The target is an N-acetyltransferase domain-containing protein from Eubacteriales, and the sequence used here may cover only one domain of it. The binding site combines a helical surface bearing hydrophobic and acidic side chains with neighbouring loop and strand residues.

Target sequence: MISIRKAVTEDIDNIIEFLSDMGFNHKNIYTNKDYFVYYDNDVLLGCGMAFSEAEYCIIDNIIVNEIYRRNKIGTAIAKTVMNYYELKGAKIALCCLPCDNFCRSLRFNIASWNDIPLLIRNMLDKDTKKIYTVSLEGYFKDCC

Starting minibinder, 63 residues: SRRRELAREYLSPMTNMNIESAKEYIKMLEERLEAVSDDDEDEKFVIEIILSFLKNMLEQLEQ

Backbone model:
């Protein structure tokens, strides 16, 4: 059974073990992130890190078990994140992940840095080379 | 693992928190994060995760 949701405190042990096993050591500019988890039965297969500021939903990172990377787990996490923040008022999703095919599969488009507010730019990893955005308005209306 | 042991130590005080105790614990962990040795990546990693969840808990309590 697949379960994709925002993490709760009870997930912390699993998240720490998972990220350590995947070799994740991302430097955080901000400590106030939401974590999202993808489980298959009781096995954590993916983890998303995201936050919102102003009208933006920022997908900071998505980590997927190496064996399962072709099973659309990353896409499922990203859509769950975008839906969560869209319901809380976000209008634009922003993604800094360095995978063009992944971002384009989610209908993101490469964005100009000049179009991103300074507040948002200051929250991004300083090594970020490309950013992608998509409008969340109407994004989920076609899923009916 | 050391990260898992550290997580258990830092999670222990998070039971039955109120707004004031959550704010005090956040402040303590932020100060600890600044004081941690540059080569102790394990403790930094754990504290950053714990802080994210603790701040979410505080937000819920303040509603």
């Amino acid at each position: 059974m697949i379960s994709i949701r925002k993490a709760v405190t009870e997930d912390i042990d699993n998240i720490i073990e998972f990220l350590s096993d995947m070799g994740f050591n991302h430097k955080n500019i901000y400590t106030n992130k939401d974590y999202f988890v993808y489980y298959d039965n009781d096995v954590l297969l993916g983890c998303g890190m995201a936050f919102s500021e102003a009208e933006y939903c920022i997908i900071d990172n998505i980590i997927v078990n190496e064996i399962y990377r072709r099973n659309k787990i990353g896409t499922a996490i990203a859509k769950t994140v975008m839906n969560y923040y869209e319901l809380k008022g976000a209008k634009i999703a922003l993604c800094c992940l360095p995978c063009d095919n992944f971002c384009r599969s989610l209908r993101f488009n490469i964005a100009s840095w000049n179009d991103i507010p300074l507040l948002i730019r200051n929250m991004l990893d300083k090594d970020t080379k490309k950013i992608y955005t998509v409008s969340l308005e109407g994004y989920f209306k076609d899923c009916c | 693992s050391r990260r898992r042991e550290l997580a258990r130590e830092y999670l222990s005080p998070m039971t039955n928190m109120n707004i004031e105790s959550a704010k005090e614990y956040i402040k303590m962990l932020e100060e600890r994060l600044e004081a941690v040795s540059d080569d102790d990546e394990d403790e930094k990693f754990v504290i950053e995760i714990i802080l994210s969840f603790l701040k979410n808990m505080l937000e819920q309590l303040e509603q």

All structures and effects on binding described here come from computed models of the complex and assessment of their interfaces, not from measurement.

The starting binder engages the target mainly through helix 3. Its Phe45, Ile49, Ile50 and Phe53 cover a hydrophobic patch that includes target Ile12, Ile16, Leu19, Phe24 and Tyr35, while its Ser52, Lys55 and Asn56 make hydrogen bonds to target Thr31 or Asp34. From helix 1, binder Arg3 bonds to target Ser20 and Asn25, and binder Leu11 rests on target Ile12. Each variant is made from, and compared with, the best design so far, called the baseline.

A7L leaves predicted affinity about the same. Binder Ala7, in helix 1, only grazes target Asp13 and Ile16, whereas leucine packs against both and against Ile12. Binder Leu11 loses its own contact with target Ile12, so gain and loss may cancel. The mutation is not kept.

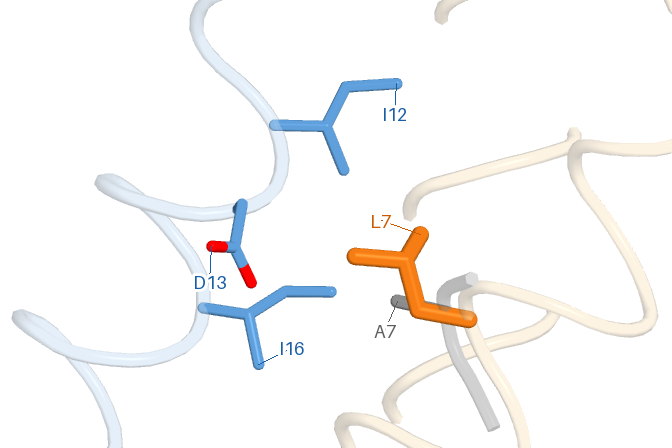
A7L beside target Ile12, Asp13 and Ile16, with the old side chain in gray, the new one in orange and target residues in blue. Dashes in these pictures mark polar contacts in a single prediction; the text goes by what most predictions agree on, which may be fewer bonds.

The E48K variant is predicted to bind far better. Binder Glu48, in helix 3, makes only marginal contact with target His26, Asn28 and Thr31. Lysine hydrogen-bonds to the backbone of target His26 and Ile29 and to the His26 side chain, and lies against Ile29 and Thr31. Its amine can donate hydrogen bonds to backbone carbonyls, as a carboxylate cannot, which plausibly explains the gain. Binder Glu41 also engages target His26, although binder Ile49 loses some packing. This variant becomes the baseline.

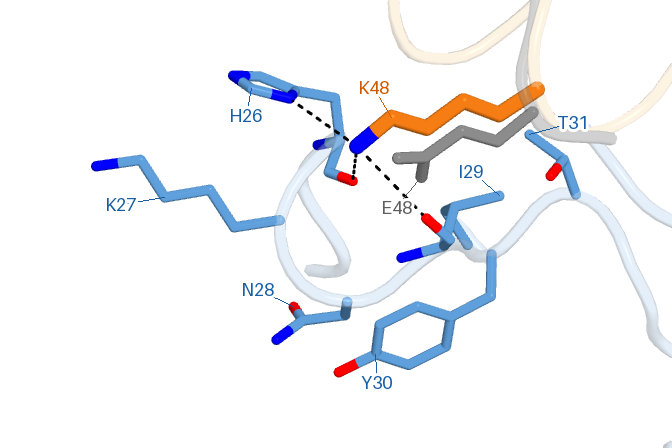
E48K with the target segment from His26 to Thr31.

With L11R, the modelled interaction gets weaker. Binder Leu11 sits on target Ile12, but arginine finds no stable partner and the binder adopts a different pose. The long, positively charged side chain may be a poor fit beside this hydrophobic residue. Leucine is retained.

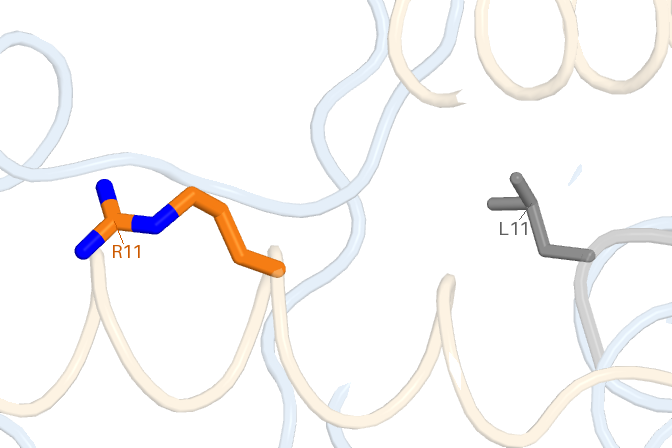
L11R, with the earlier binder laid onto the new pose and no target residue close enough to draw.

Predicted affinity falls with N56V. Binder Asn56, in helix 3, hydrogen-bonds to target Asp34, whereas valine has no polar side-chain group and merely brushes target Lys6 and Asp34. Binder Glu41 and Ser52 also lose bonds to the target backbone. This edge of the site appears to favor a polar partner, and Asn56 stays.

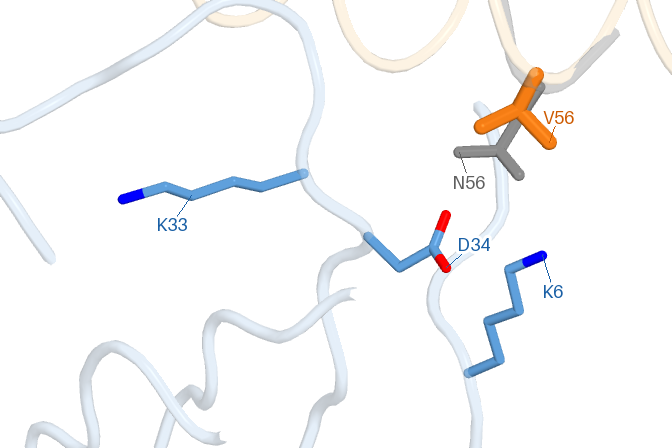
N56V near target Lys6, Lys33 and Asp34.

A7E makes the modelled interaction much weaker. In the baseline, binder Ala7 lies just within reach of target Ile12, Asp13 and Ile16. The glutamate variant cannot be placed reliably on the target, so its contacts cannot be interpreted. A negative charge between two isoleucines and next to an aspartate is a likely cause, and the mutation is dropped.

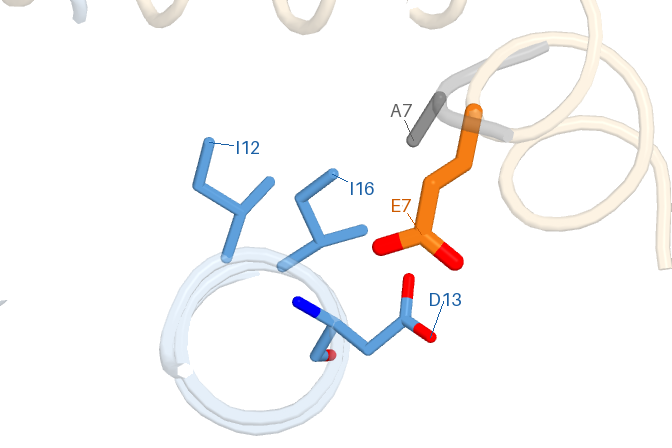
A7E, with the variant laid onto the earlier design's pose beside target Ile12, Asp13 and Ile16.

The A7H variant is predicted to bind worse. The binder settles into another pose, in which histidine contacts target Val8 instead of the Ile12, Asp13 and Ile16 surface that alanine faces. The rigid, polar ring may not fit the original space. The baseline is unchanged.

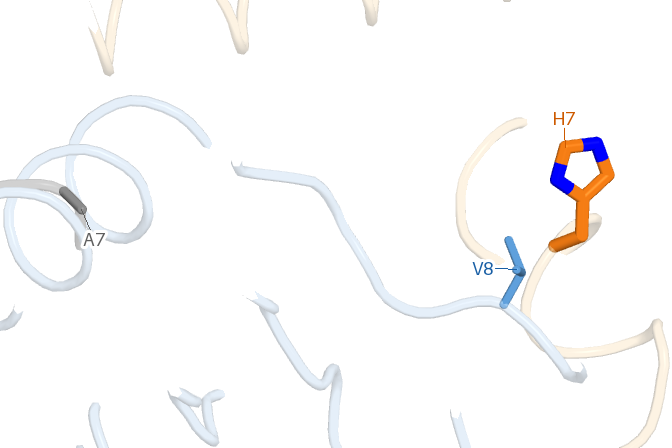
A7H beside target Val8, with the earlier binder laid onto the new pose.

T15E has little effect on predicted affinity. Binder position 15 lies in a loop, and neither threonine nor glutamate holds a lasting contact with the target, consistent with the neutral result. The mutation is not carried forward.

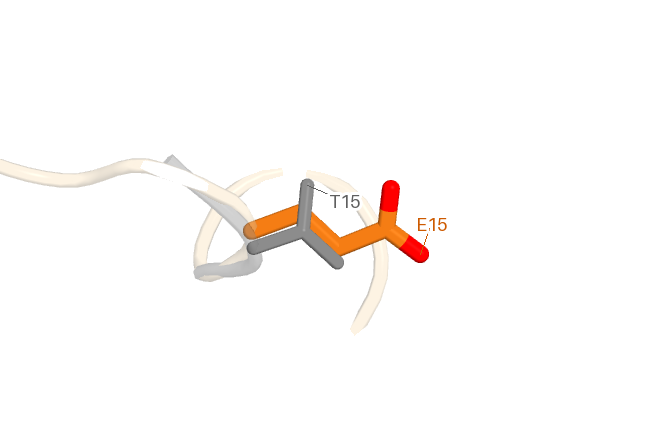
T15E, with no target residue near enough to be shown.

With F45S, predicted affinity falls sharply. Binder Phe45, in helix 3, spreads its ring across target Ile16, Phe24, Asn25, His26 and Ile29. Serine replaces this with a hydrogen bond to target His26. That bond and others gained by binder Arg3 and Lys48 apparently cannot make up for the lost hydrophobic burial, so Phe45 is kept.

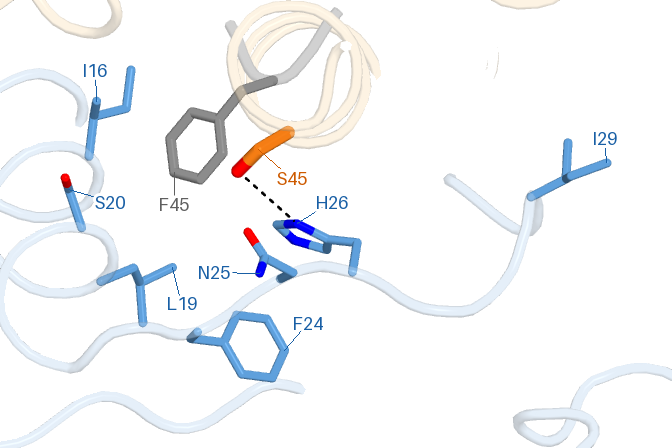
F45S among target residues including Ile16, Leu19, Phe24, His26 and Ile29.

A7F is predicted to bind far worse. Phenylalanine packs against target Ile12, Asp13 and Ile16, which alanine scarcely reaches, but binder Leu11 loses target Ile12 and binder Arg3 loses target Ile16. Since leucine is tolerated here, the bulk and rigidity of the ring may be what disturbs its neighbours. More contact at one position need not improve the whole interface, and alanine stays.

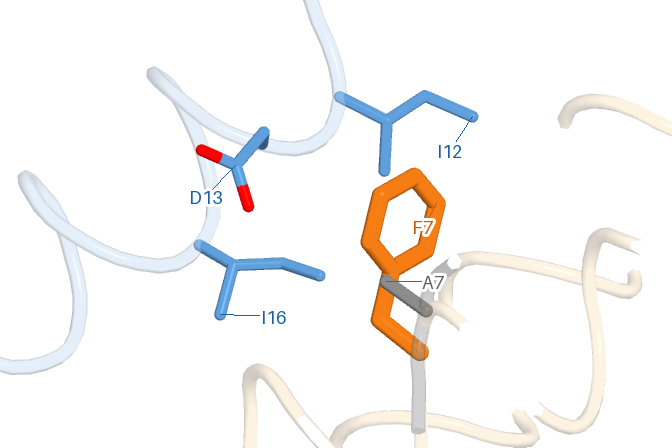
A7F facing target Ile12, Asp13 and Ile16.

The modelled interaction is essentially unchanged by M57L. Although binder position 57 belongs to helix 3, neither methionine nor leucine touches the target consistently. The baseline keeps methionine.

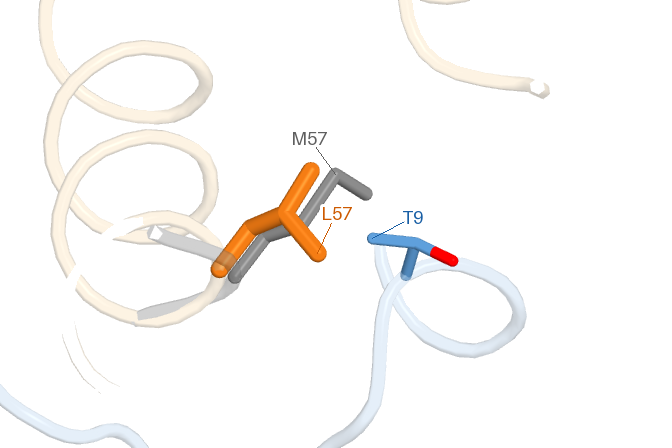
M57L with target Thr9.

Predicted affinity rises with P13V. Neither proline nor valine at this position in binder helix 1 makes a steady target contact, so the effect appears indirect. Along the same helix, Arg4 gains a hydrogen bond to target Asn14, and Ala7 now packs against target Asp13 and Ile16, while binder Arg3 and Glu41 give up some contacts. Proline lacks the backbone NH used in helical hydrogen bonding, and replacing it may let helix 1 sit better on the target. P13V joins E48K in the baseline.

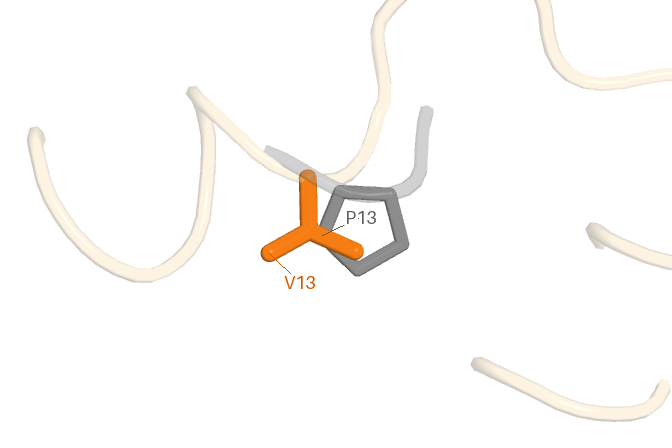
P13V, with no target residue within drawing distance.

F53L weakens the modelled interaction greatly. Binder Phe53, in helix 3, nestles against target Val8, Thr9, Ile12 and Tyr35. Leucine reaches much the same surface, trading target Thr9 for target Ala7, but the binder's own Ala7 comes away from target Asp13 and Ile16. The smaller aliphatic side chain probably fills this space less well than a phenyl ring. Phe53 is retained.

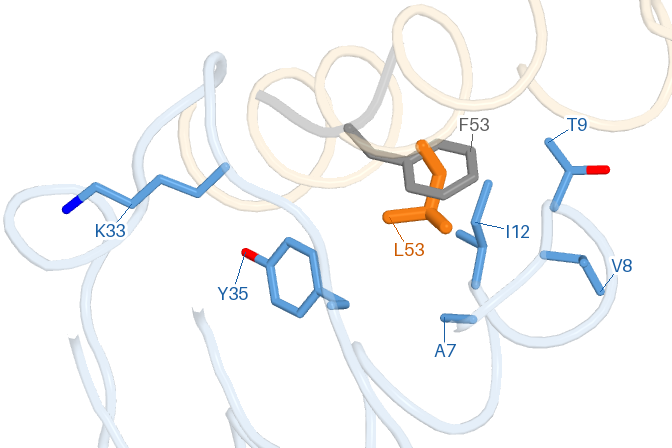
F53L surrounded by target Ala7, Val8, Thr9, Ile12, Lys33 and Tyr35.

The R3L variant is predicted to bind worse. Binder Arg3 hydrogen-bonds to target Ser20, whereas leucine leans on target Ile16. Binder Ala7 and Ile50 both lose their packing on that isoleucine, although binder Arg4 gains a salt bridge to target Glu17. The mutation seems to give up a polar bond for a surface that is already covered, and it is not adopted.

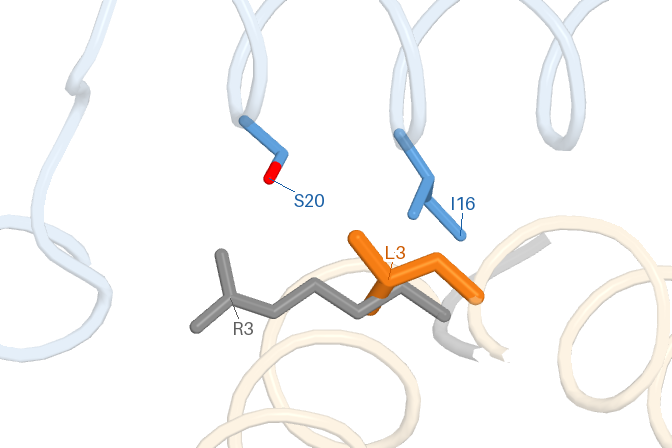
R3L next to target Ile16 and Ser20.

With L11E, predicted affinity stays roughly level. Binder Leu11 now contacts target Ile12 and Asp13. Glutamate keeps the Ile12 contact but brings a like charge close to Asp13, and binder Arg4 switches its salt bridge from target Asp13 to Glu17. The preserved packing, which arginine at position 11 lacked on the earlier baseline, may explain why this charge is tolerated. Leucine remains in place.

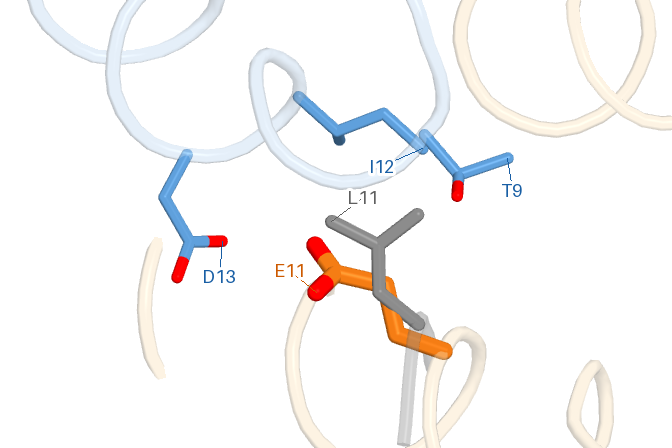
L11E alongside target Thr9, Ile12 and Asp13.

S1F causes a large fall in predicted affinity. Ser1, at the binder's N terminus, hydrogen-bonds to target Glu17, while phenylalanine makes no persistent contact. Binder Arg4 also loses its links to target Asp13 and Asn14 and pairs with Glu17 instead. Disruption of this polar network may contribute, but L11E loses the same bonds at little cost, so the contacts do not explain the size of the effect. Serine is kept.

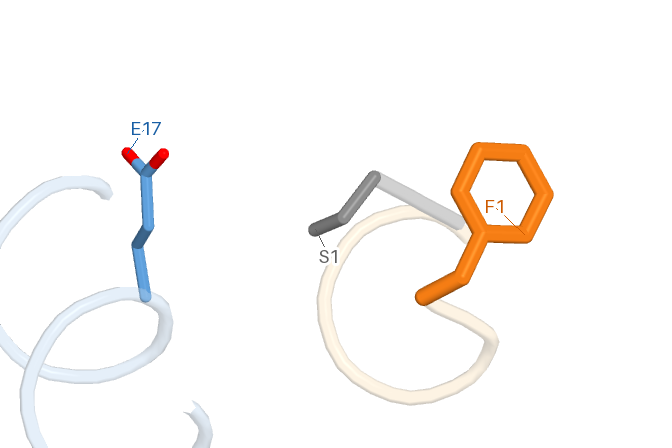
S1F near target Glu17.

The modelled interaction gets much weaker with I50Y. Binder Ile50, in helix 3, rests on target Ile16, and tyrosine lies on target Ile12 instead. Binder Ser1 and Arg4 lose polar bonds to target Glu17, Asp13 and Asn14, suggesting that the larger ring disturbs the seating of helix 1. The mutation is discarded.

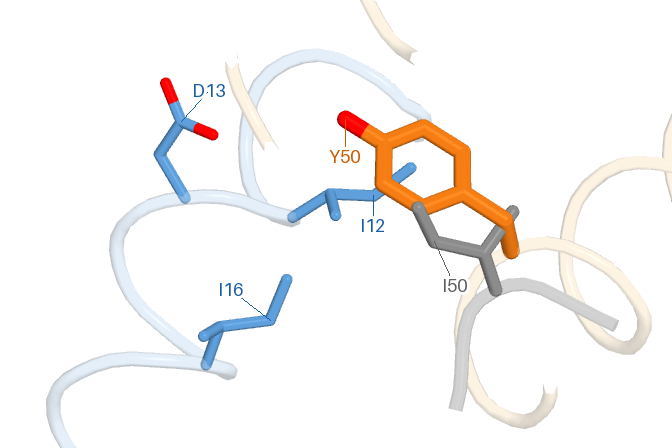
I50Y with target Ile12, Asp13 and Ile16.

F53W is predicted to bind worse. Tryptophan contacts the same target residues as phenylalanine, namely Val8, Thr9, Ile12 and Tyr35, so the contacts alone do not account for the loss. Together with F53L, the result suggests a space best matched to a phenyl ring, with a larger aromatic less harmful than a smaller aliphatic. Phe53 stays.

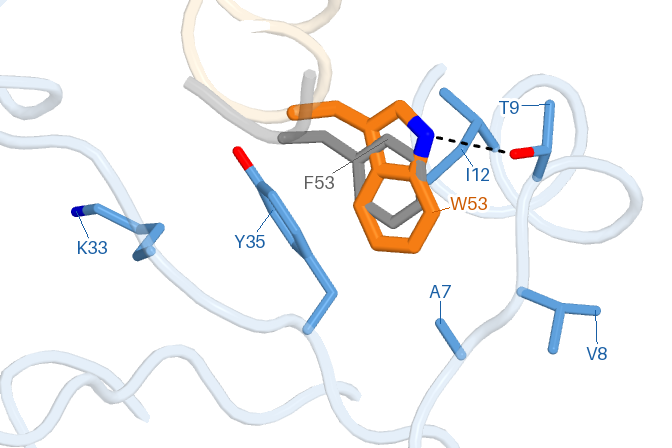
F53W among target Ala7, Val8, Thr9, Ile12, Lys33 and Tyr35.

With E41Q, predicted affinity falls. Binder Glu41, in helix 3, hydrogen-bonds to target His26, whereas glutamine only lies against it. Binder Lys48 regains contacts with target His26, Ile29 and Thr31, but binder Arg4 and Ala7 lose those that appeared with P13V. The carboxylate may be a better partner for the histidine than a neutral amide, and glutamate is retained.

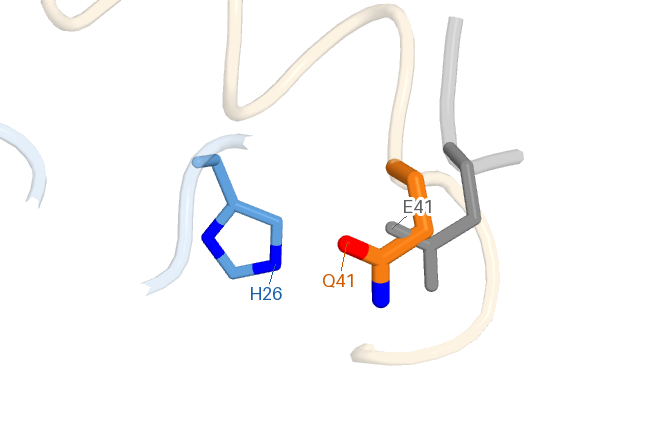
E41Q beside target His26.

The best design overall is E48K+P13V, which is predicted to bind far better than the starting binder and has a confidently modelled interface.

Final sequence: SRRRELAREYLSVMTNMNIESAKEYIKMLEERLEAVSDDDEDEKFVIKIILSFLKNMLEQLEQ

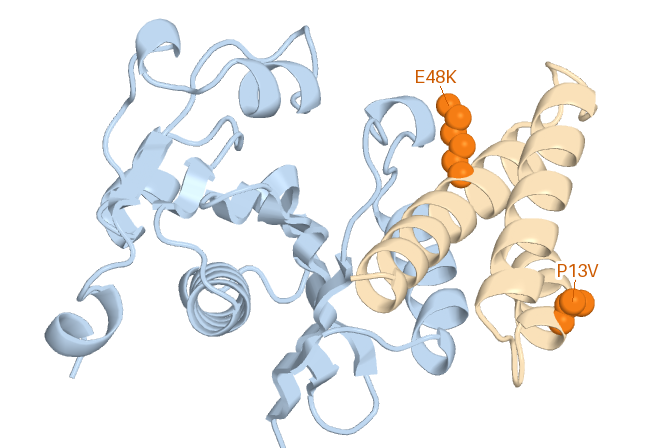
The whole final complex, with the target in pale blue, the binder in pale orange and the side chains changed by E48K+P13V as orange spheres.

The predictions favor a binder that covers the target's hydrophobic patch with closely fitted side chains from helix 3. Binder Phe45 covers target Ile16, Leu19 and Phe24, binder Phe53 covers target Val8, Ile12 and Tyr35, and binder Ile49 and Ile50 fill in against target Ile16. Around this core, the models prefer polar partners: lysine at binder position 48 and glutamate at 41 beside target His26, asparagine at 56 for target Asp34, and serine at 1 and arginine at 3 for target Glu17 and Ser20. Lys48 brings the largest predicted gain, although in the final model it packs against target His26 without its earlier hydrogen bonds. Helix 1 does better with valine than proline at position 13, and presents Arg4 and Arg8 for salt bridges with target Asp13.

The predictions argue against serine at binder position 45, leucine or tryptophan at 53, tyrosine at 50, and hydrophobic replacements for the hydrogen-bonding residues at 1, 3 and 56. Binder position 7 accepts alanine or leucine but not glutamate or the rings tested, and position 11 accepts leucine or glutamate but not arginine. The mutations tried at binder positions 15 and 57 make little difference to predicted affinity.